# Side-chain changes in a minibinder against a P-II protein

The target was a bacterial P-II family nitrogen regulator.

Target sequence: MKLIVAIIRPHRLEEVRRTLNEIGVGGMTVSEVRGAGRQKGQVERYRGSEYTVDLLAKCKLEVAVPDELCEEAVGAISRGASTGEIGDGKIFILPLEDAVRIRTGERGGDSL

Starting binder: NDYEDFYGSLITKGYIAKQAGKKDEVKKIYKILKEAIKEHEKDKFLSEEFLKGLRANVKYLSQ

Predicted structure:
Amino acid sequence: MKLIVAIIRPHRLEEVRRTLNEIGVGGMTVSEVRGAGRQKGQVERYRGSEYTVDLLAKCKLEVAVPDELCEEAVGAISRGASTGEIGDGKIFILPLEDAVRIRTGERGGDSL
Amino acid sequence: NDYEDFYGSLITKGYIAKQAGKKDEVKKIYKILKEAIKEHEKDKFLSEEFLKGLRANVKYLSQ
Repeated sequence: MKLIVAIIRPHRLEEVRRTLNEIGVGGMTVSEVRGAGRQKGQVERYRGSEYTVDLLAKCKLEVAVPDELCEEAVGAISRGASTGEIGDGKIFILPLEDAVRIRTGERGGDSL
Repeated sequence: NDYEDFYGSLITKGYIAKQAGKKDEVKKIYKILKEAIKEHEKDKFLSEEFLKGLRANVKYLSQ
């Protein structure tokens, strides 16, 4: 098994979700992150909005896949996330020793 | 572009709210994103590439 961690532009989220779904990968976890080395964090209140947001935030995806699906999933994320510009992000591929579904106790590929 | 960073951050917050089942928050967010699309039609301020992604995300969040 592999854990795929992708840092992408937020507006590419739906395209990545769609390309992953096309290969049968439907489960992904989404969180906000920041690039530490290129960011001066500013929290601005945008006029006419009740949201105060970090203008330099990126999106992190986490997807667990079987080994045999990993290359296809990386390709799907790459296609969905790419704009061709500097700052499109990165994909990290980590070995995943095991996974357990909390509700059922299913392990490994059966838990995915 | 500061506008793209702002609306990009809201897209991510919308997905997080949707995963948490916070339907009222998702609705508030996608309405802000829809309004950004309308404002762009009046006075262009988003790149074509960003606008395409924004439209796709609004469609998903509104479901």

Nothing here was measured experimentally; all structures and binding effects were computed predictions.

## Mutant 1

With asparagine in place of Glu49 and glutamine in place of Tyr60, the binder's predicted hold was far weaker. Glu49 had hydrogen-bonded to target His11 and paired with target Arg12, while Tyr60 had rested against target Glu14 and Arg17. Losing either the charge or the ring could have been responsible. The starting binder remained the current lead.

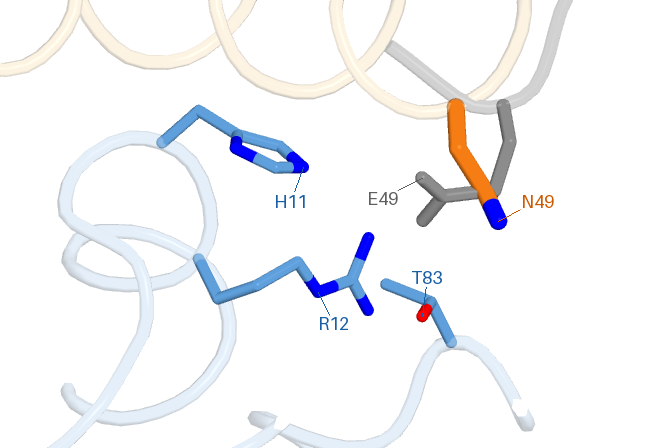
Asparagine (orange) in place of Glu49 (gray), with target His11, Arg12 and Thr83 (blue). These views use one predicted model apiece and draw its polar contacts as dashes; the text counts only contacts that most of the models share.

## Mutant 2

When the binder had proline in place of Gly8, predicted binding fell sharply. Gly8 had only grazed target Pro10, but it lay within helix 1, which proline, lacking a backbone amide hydrogen, may have distorted.

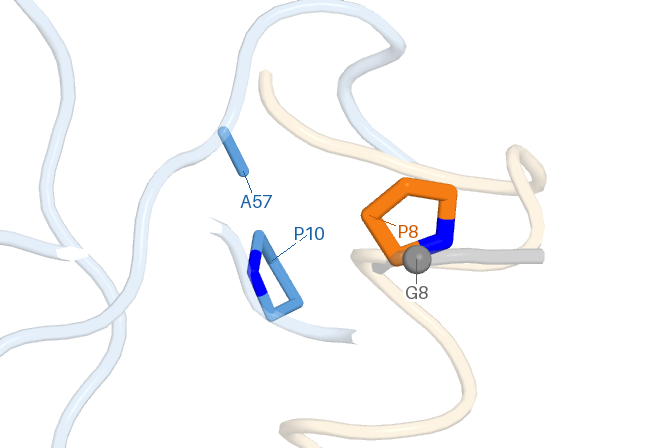
Proline in place of Gly8, overlaid on the earlier pose near target Pro10 and Ala57.

## Mutant 3

Glutamate in place of Ile32 and glutamine in place of Asn57, versus the current lead: far weaker predicted binding. Binder Ile32 had offered target Tyr51 a nonpolar surface, and Asn57 had hydrogen-bonded to the target backbone at His11 and Glu14. Added charge might have spoiled the former contact, added length the latter.

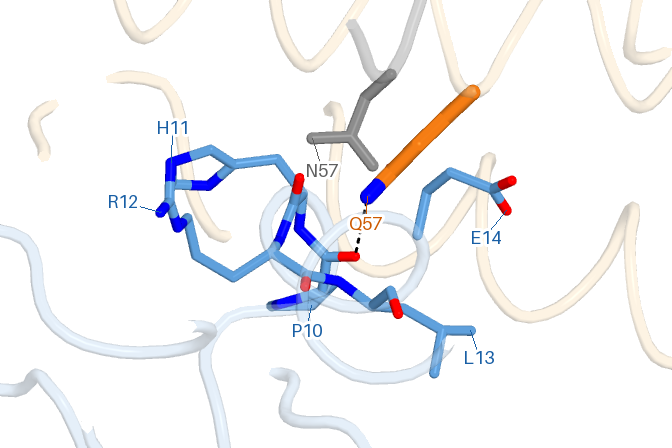
Glutamine in place of Asn57, near target His11 and Glu14.

## Mutant 4

Modelled with leucine in place of Phe6 and alanine in place of Leu10, the binder seemed to bind about equally well. The smaller side chains gave up packing against target Tyr46, Val53 and Tyr51. Perhaps in compensation, binder Asp5 gained a salt bridge to target Arg34 and a hydrogen bond to the target's Ala57 backbone. Neither change was kept.

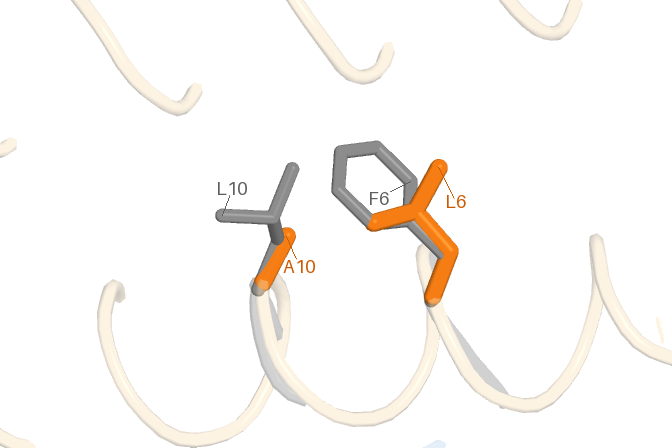
Leucine in place of Phe6 and alanine in place of Leu10, with the old binder overlaid on the new pose.

## Mutant 5

With tryptophan in place of Phe6 and threonine in place of Phe50, the binder was expected to bind far more loosely. Phe6 had lain against target Tyr46 and Val53, and Phe50 against target His11. No reliable complex emerged to distinguish crowding at one site from lost packing at the other.

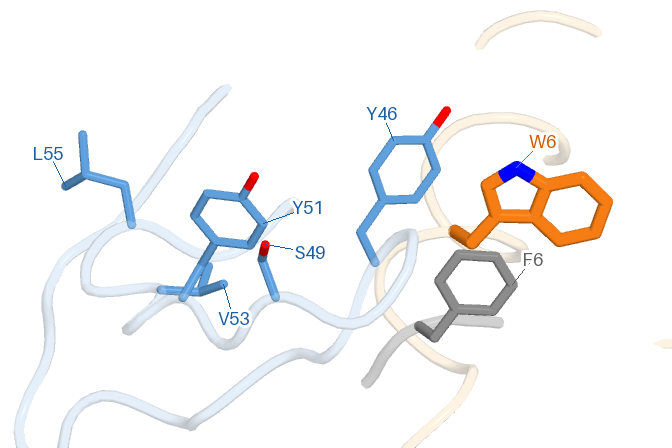
Tryptophan in place of Phe6, near target Tyr46 and Val53.

## Mutant 6

In the mutant with threonine in place of Phe6 and glutamine in place of Phe50, the computed hold was much weaker. Both binder rings gave way to polar groups. Since mutant 4 had tolerated losing Phe6, suspicion fell on Phe50's contact with target His11, although no mutant isolated it.

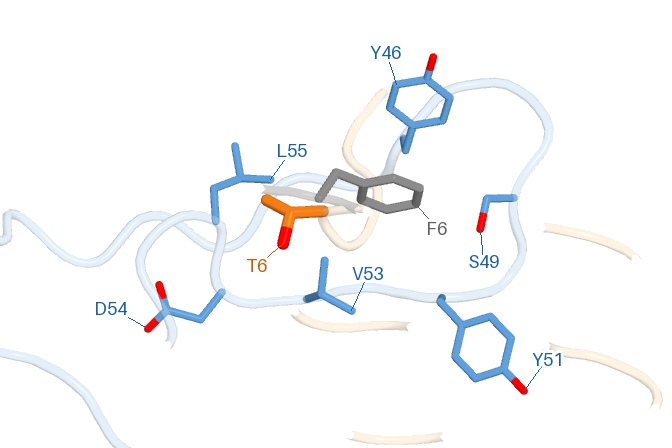
Threonine in place of Phe6, overlaid on the earlier pose near target Tyr46 and Val53.

## Mutant 7

Putting isoleucine in place of Gln19 lowered predicted binding. Binder Gln19 had hydrogen-bonded to the target's Met28 backbone and leaned on its Val30. Isoleucine's hydrocarbon side chain could not form that bond and only brushed Val30, plausibly explaining the decline.

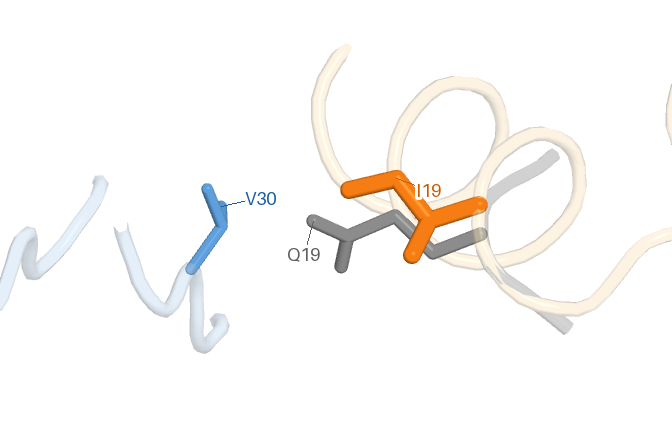
Isoleucine in place of Gln19 beside target Val30, with the old binder overlaid on the new pose.

## Mutant 8

Glycine in place of Ala56, compared with the current lead: about equivalent predicted binding. Removing this methyl group from binder helix 3 left little contact with target Glu14, suggesting that it had contributed little. Alanine stayed.

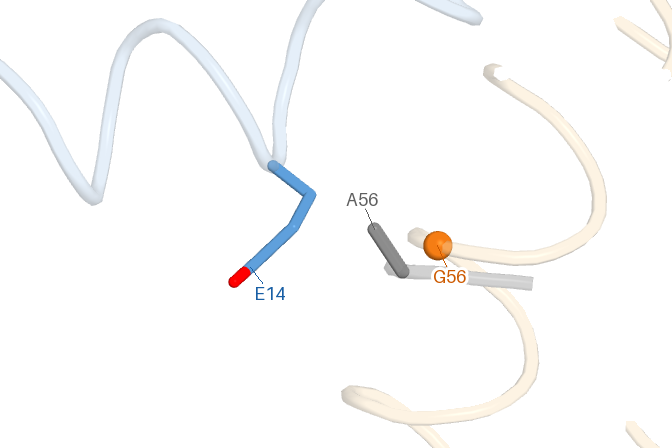
Glycine in place of Ala56, beside target Glu14.

## Mutant 9

The modelled binder with valine in place of Thr12 and lysine in place of Ala56 seemed no different in affinity. Val12 kept threonine's contacts with target Glu32 and Cys59 and added Pro10, while Lys56 formed a salt bridge with target Glu15. Binder Tyr15 lost its hydrogen bond to the target's Glu14 backbone, possibly cancelling those gains. Neither change was adopted.

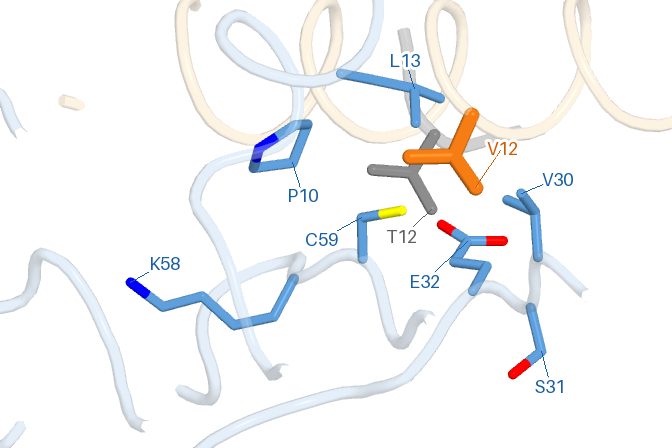
Valine in place of Thr12, near target Pro10, Glu32 and Cys59.

## Mutant 10

After receiving asparagine in place of Asp5, the binder was predicted to bind tighter. Asp5 had touched target Leu55; Asn5 instead met target Leu56 and hydrogen-bonded to the neighbouring Ala57 backbone. A neutral amide, able to both donate and accept hydrogen bonds, may have suited this backbone better. Although binder Asn57 stopped packing against target Glu14, this mutant became the current lead.

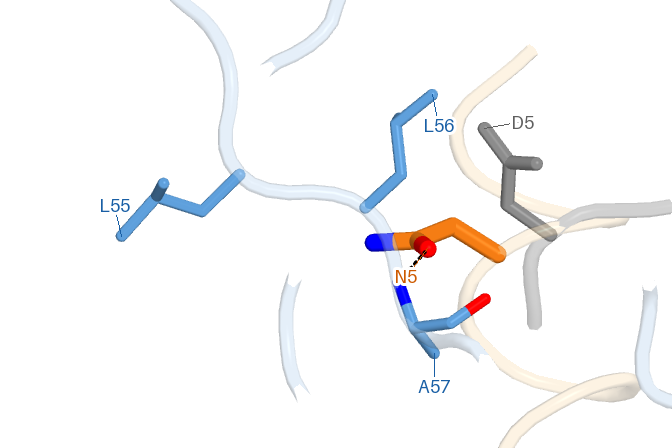
Asparagine in place of Asp5, with target Leu55, Leu56 and Ala57.

## Mutant 11

With arginine in place of Asn5 and lysine in place of Ile16, the binder's predicted hold was far weaker than the current lead's. Asn5 had bonded to target Ala57, and Ile16 had covered target Val30 and Ser31. Long, charged side chains may have fitted poorly at either site.

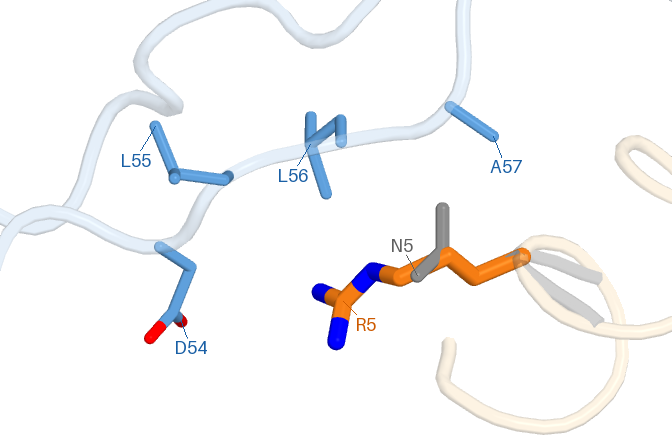
Arginine in place of Asn5, overlaid on the earlier pose near target Leu56 and Ala57.

## Mutant 12

Given tyrosine in place of Thr12 and leucine in place of Glu49, computed binding dropped steeply. Binder Thr12 had sat against target Glu32, where a ring might have been too bulky. Leucine, meanwhile, could not reproduce Glu49's polar bonds to target His11 and Arg12.

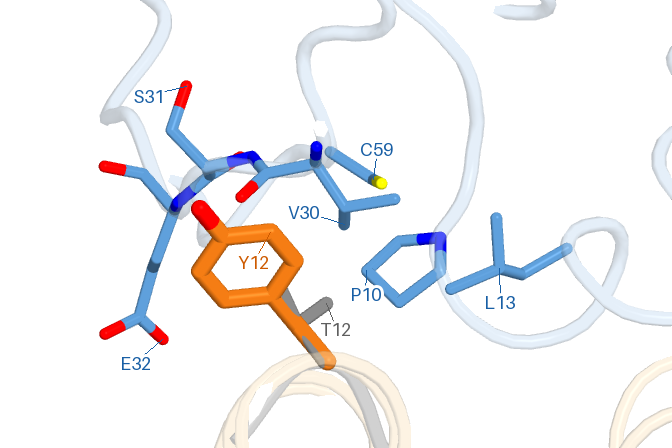
Tyrosine in place of Thr12, overlaid on the earlier pose near target Pro10, Glu32 and Cys59.

## Mutant 13

Tryptophan in place of Thr12 and lysine in place of Ala56, against the current lead: much weaker predicted binding. Binder Lys56, beside target Glu14, had been tolerated in mutant 9, so crowding by tryptophan near target Glu32 was the likelier cause.

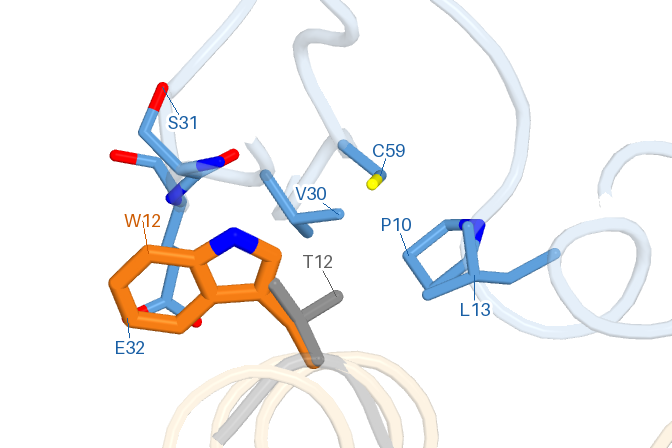
Tryptophan in place of Thr12, overlaid on the earlier pose near target Pro10, Glu32 and Cys59.

## Mutant 14

Modelled with phenylalanine in place of Glu49, the binder appeared far weaker. This single change isolated position 49, which had engaged target His11, Arg12 and Thr83. No dependable complex was obtained, but losing the carboxylate's hydrogen bond and salt bridge offered an explanation consistent with mutants 1 and 12.

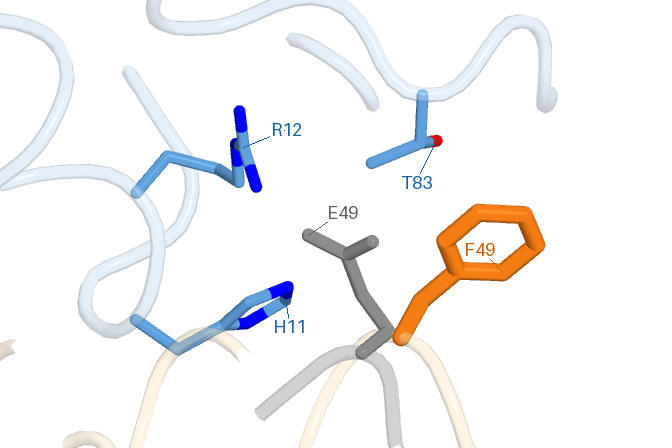
Phenylalanine in place of Glu49, with target His11, Arg12 and Thr83.

## Mutant 15

After taking alanine in place of Ile11 and tyrosine in place of Phe50, the binder was expected to bind much more loosely. Both original residues had pressed against target His11. Alanine may have left a gap there, or tyrosine's hydroxyl may have lacked room.

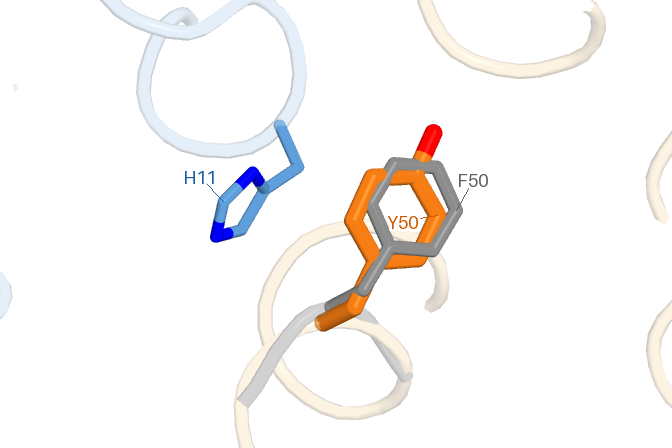
Tyrosine in place of Phe50, beside target His11.

## Mutant 16

In the mutant with isoleucine in place of Thr12 and aspartate in place of Glu49, the predicted hold was stronger. In the current lead, Thr12 had packed only against target Glu32; Ile12 also reached target Pro10 and Cys59, whose nonpolar surfaces probably suited it. Binder Asp49, shorter but still acidic, preserved the contacts with target His11, Arg12 and Thr83, while binder Ile16 lost those with target Val30 and Ser31. Neither change could be credited alone, and both joined Asn5 in the current lead.

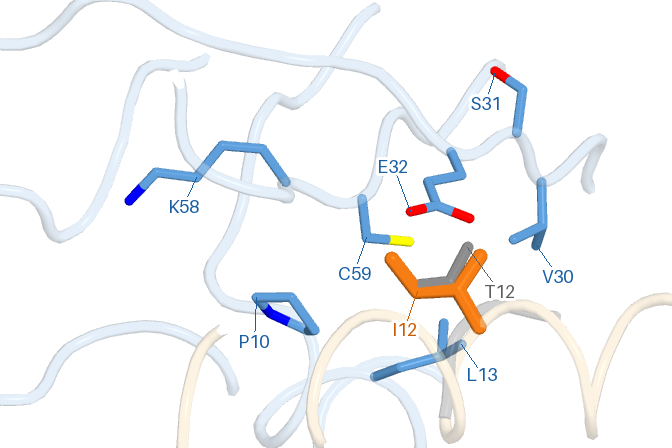
Isoleucine in place of Thr12, near target Pro10, Glu32 and Cys59.

## Mutant 17

When the binder carried isoleucine in place of Ala56 and alanine in place of Val58, predicted binding roughly stayed put. Ile56 touched target Glu15 as well as Glu14, with no evident benefit, and binder position 58 made no lasting target contact before or after. Neither change was retained.

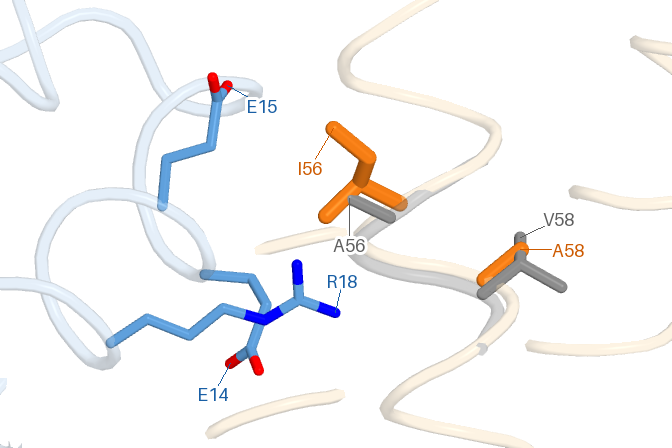
Isoleucine in place of Ala56 and alanine in place of Val58, with target Glu14, Glu15 and Arg18.

## Mutant 18

Aspartate in place of Asn5 and methionine in place of Tyr15, versus the current lead: far weaker predicted binding. Binder Asp5 returned to target Leu55, forfeiting the bond to Ala57. Binder Met15 kept contact with target Leu13 and reached Val30, but lost tyrosine's packing and hydrogen bond with target Glu14. The binder shifted, gaining contacts with target Val43 and Val53 while its Asp49 left target Thr83. Reversing mutant 10 probably contributed, leaving methionine's share uncertain.

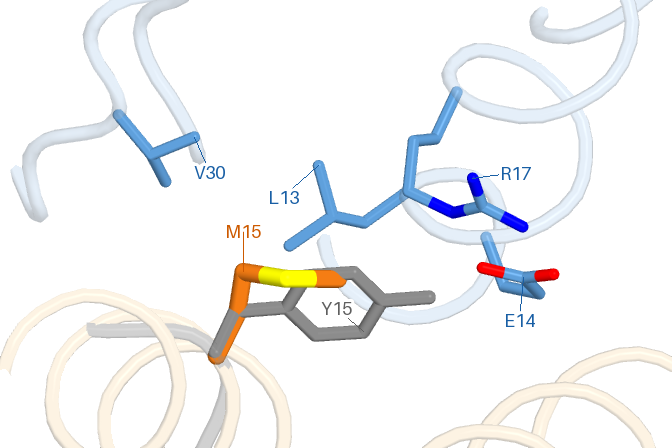
Methionine in place of Tyr15 near target Leu13, Glu14 and Val30, with the old binder overlaid on the new pose.

## What the predictions favored

The best design was mutant 16, carrying Asn5, Ile12 and Asp49. Its interface was confidently modelled and its predicted binding far better than the starting binder's.

Final binder: NDYENFYGSLIIKGYIAKQAGKKDEVKKIYKILKEAIKEHEKDKFLSEDFLKGLRANVKYLSQ

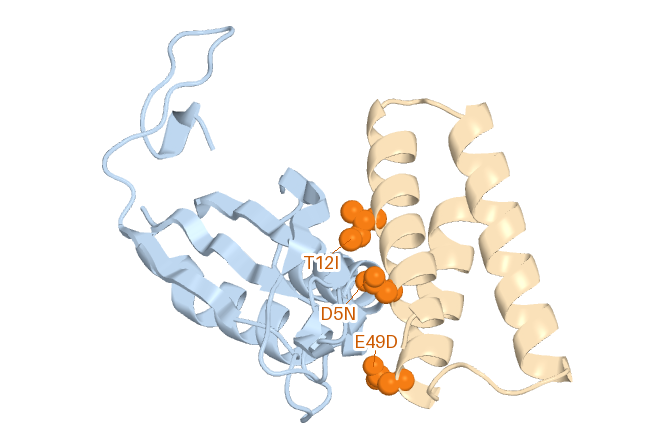
The final complex, with the target pale blue, the binder pale orange and the changed side chains as orange spheres.

On binder helix 1, the predictions favored a short amide at position 5 for the target's Ala57 backbone and, alongside Asp49, a branched nonpolar residue at 12 against target Pro10, Glu32 and Cys59. Binder Tyr15 hydrogen-bonded to target Glu14, while binder Ser9 and Lys13, never varied, gave target Glu32 polar partners.

On helix 3, they favored an acid at 49 facing target His11 and Arg12. Paired changes gave less direct support for keeping binder Ile11 and Phe50 against target His11, Asn57 on the adjoining target backbone, and Tyr60 against target Glu14 and Arg17. Binder position 56 accepted several side chains.

The predictions argued against proline at binder position 8, isoleucine at 19, probably large aromatic rings at 12, and losing the negative charge at 49.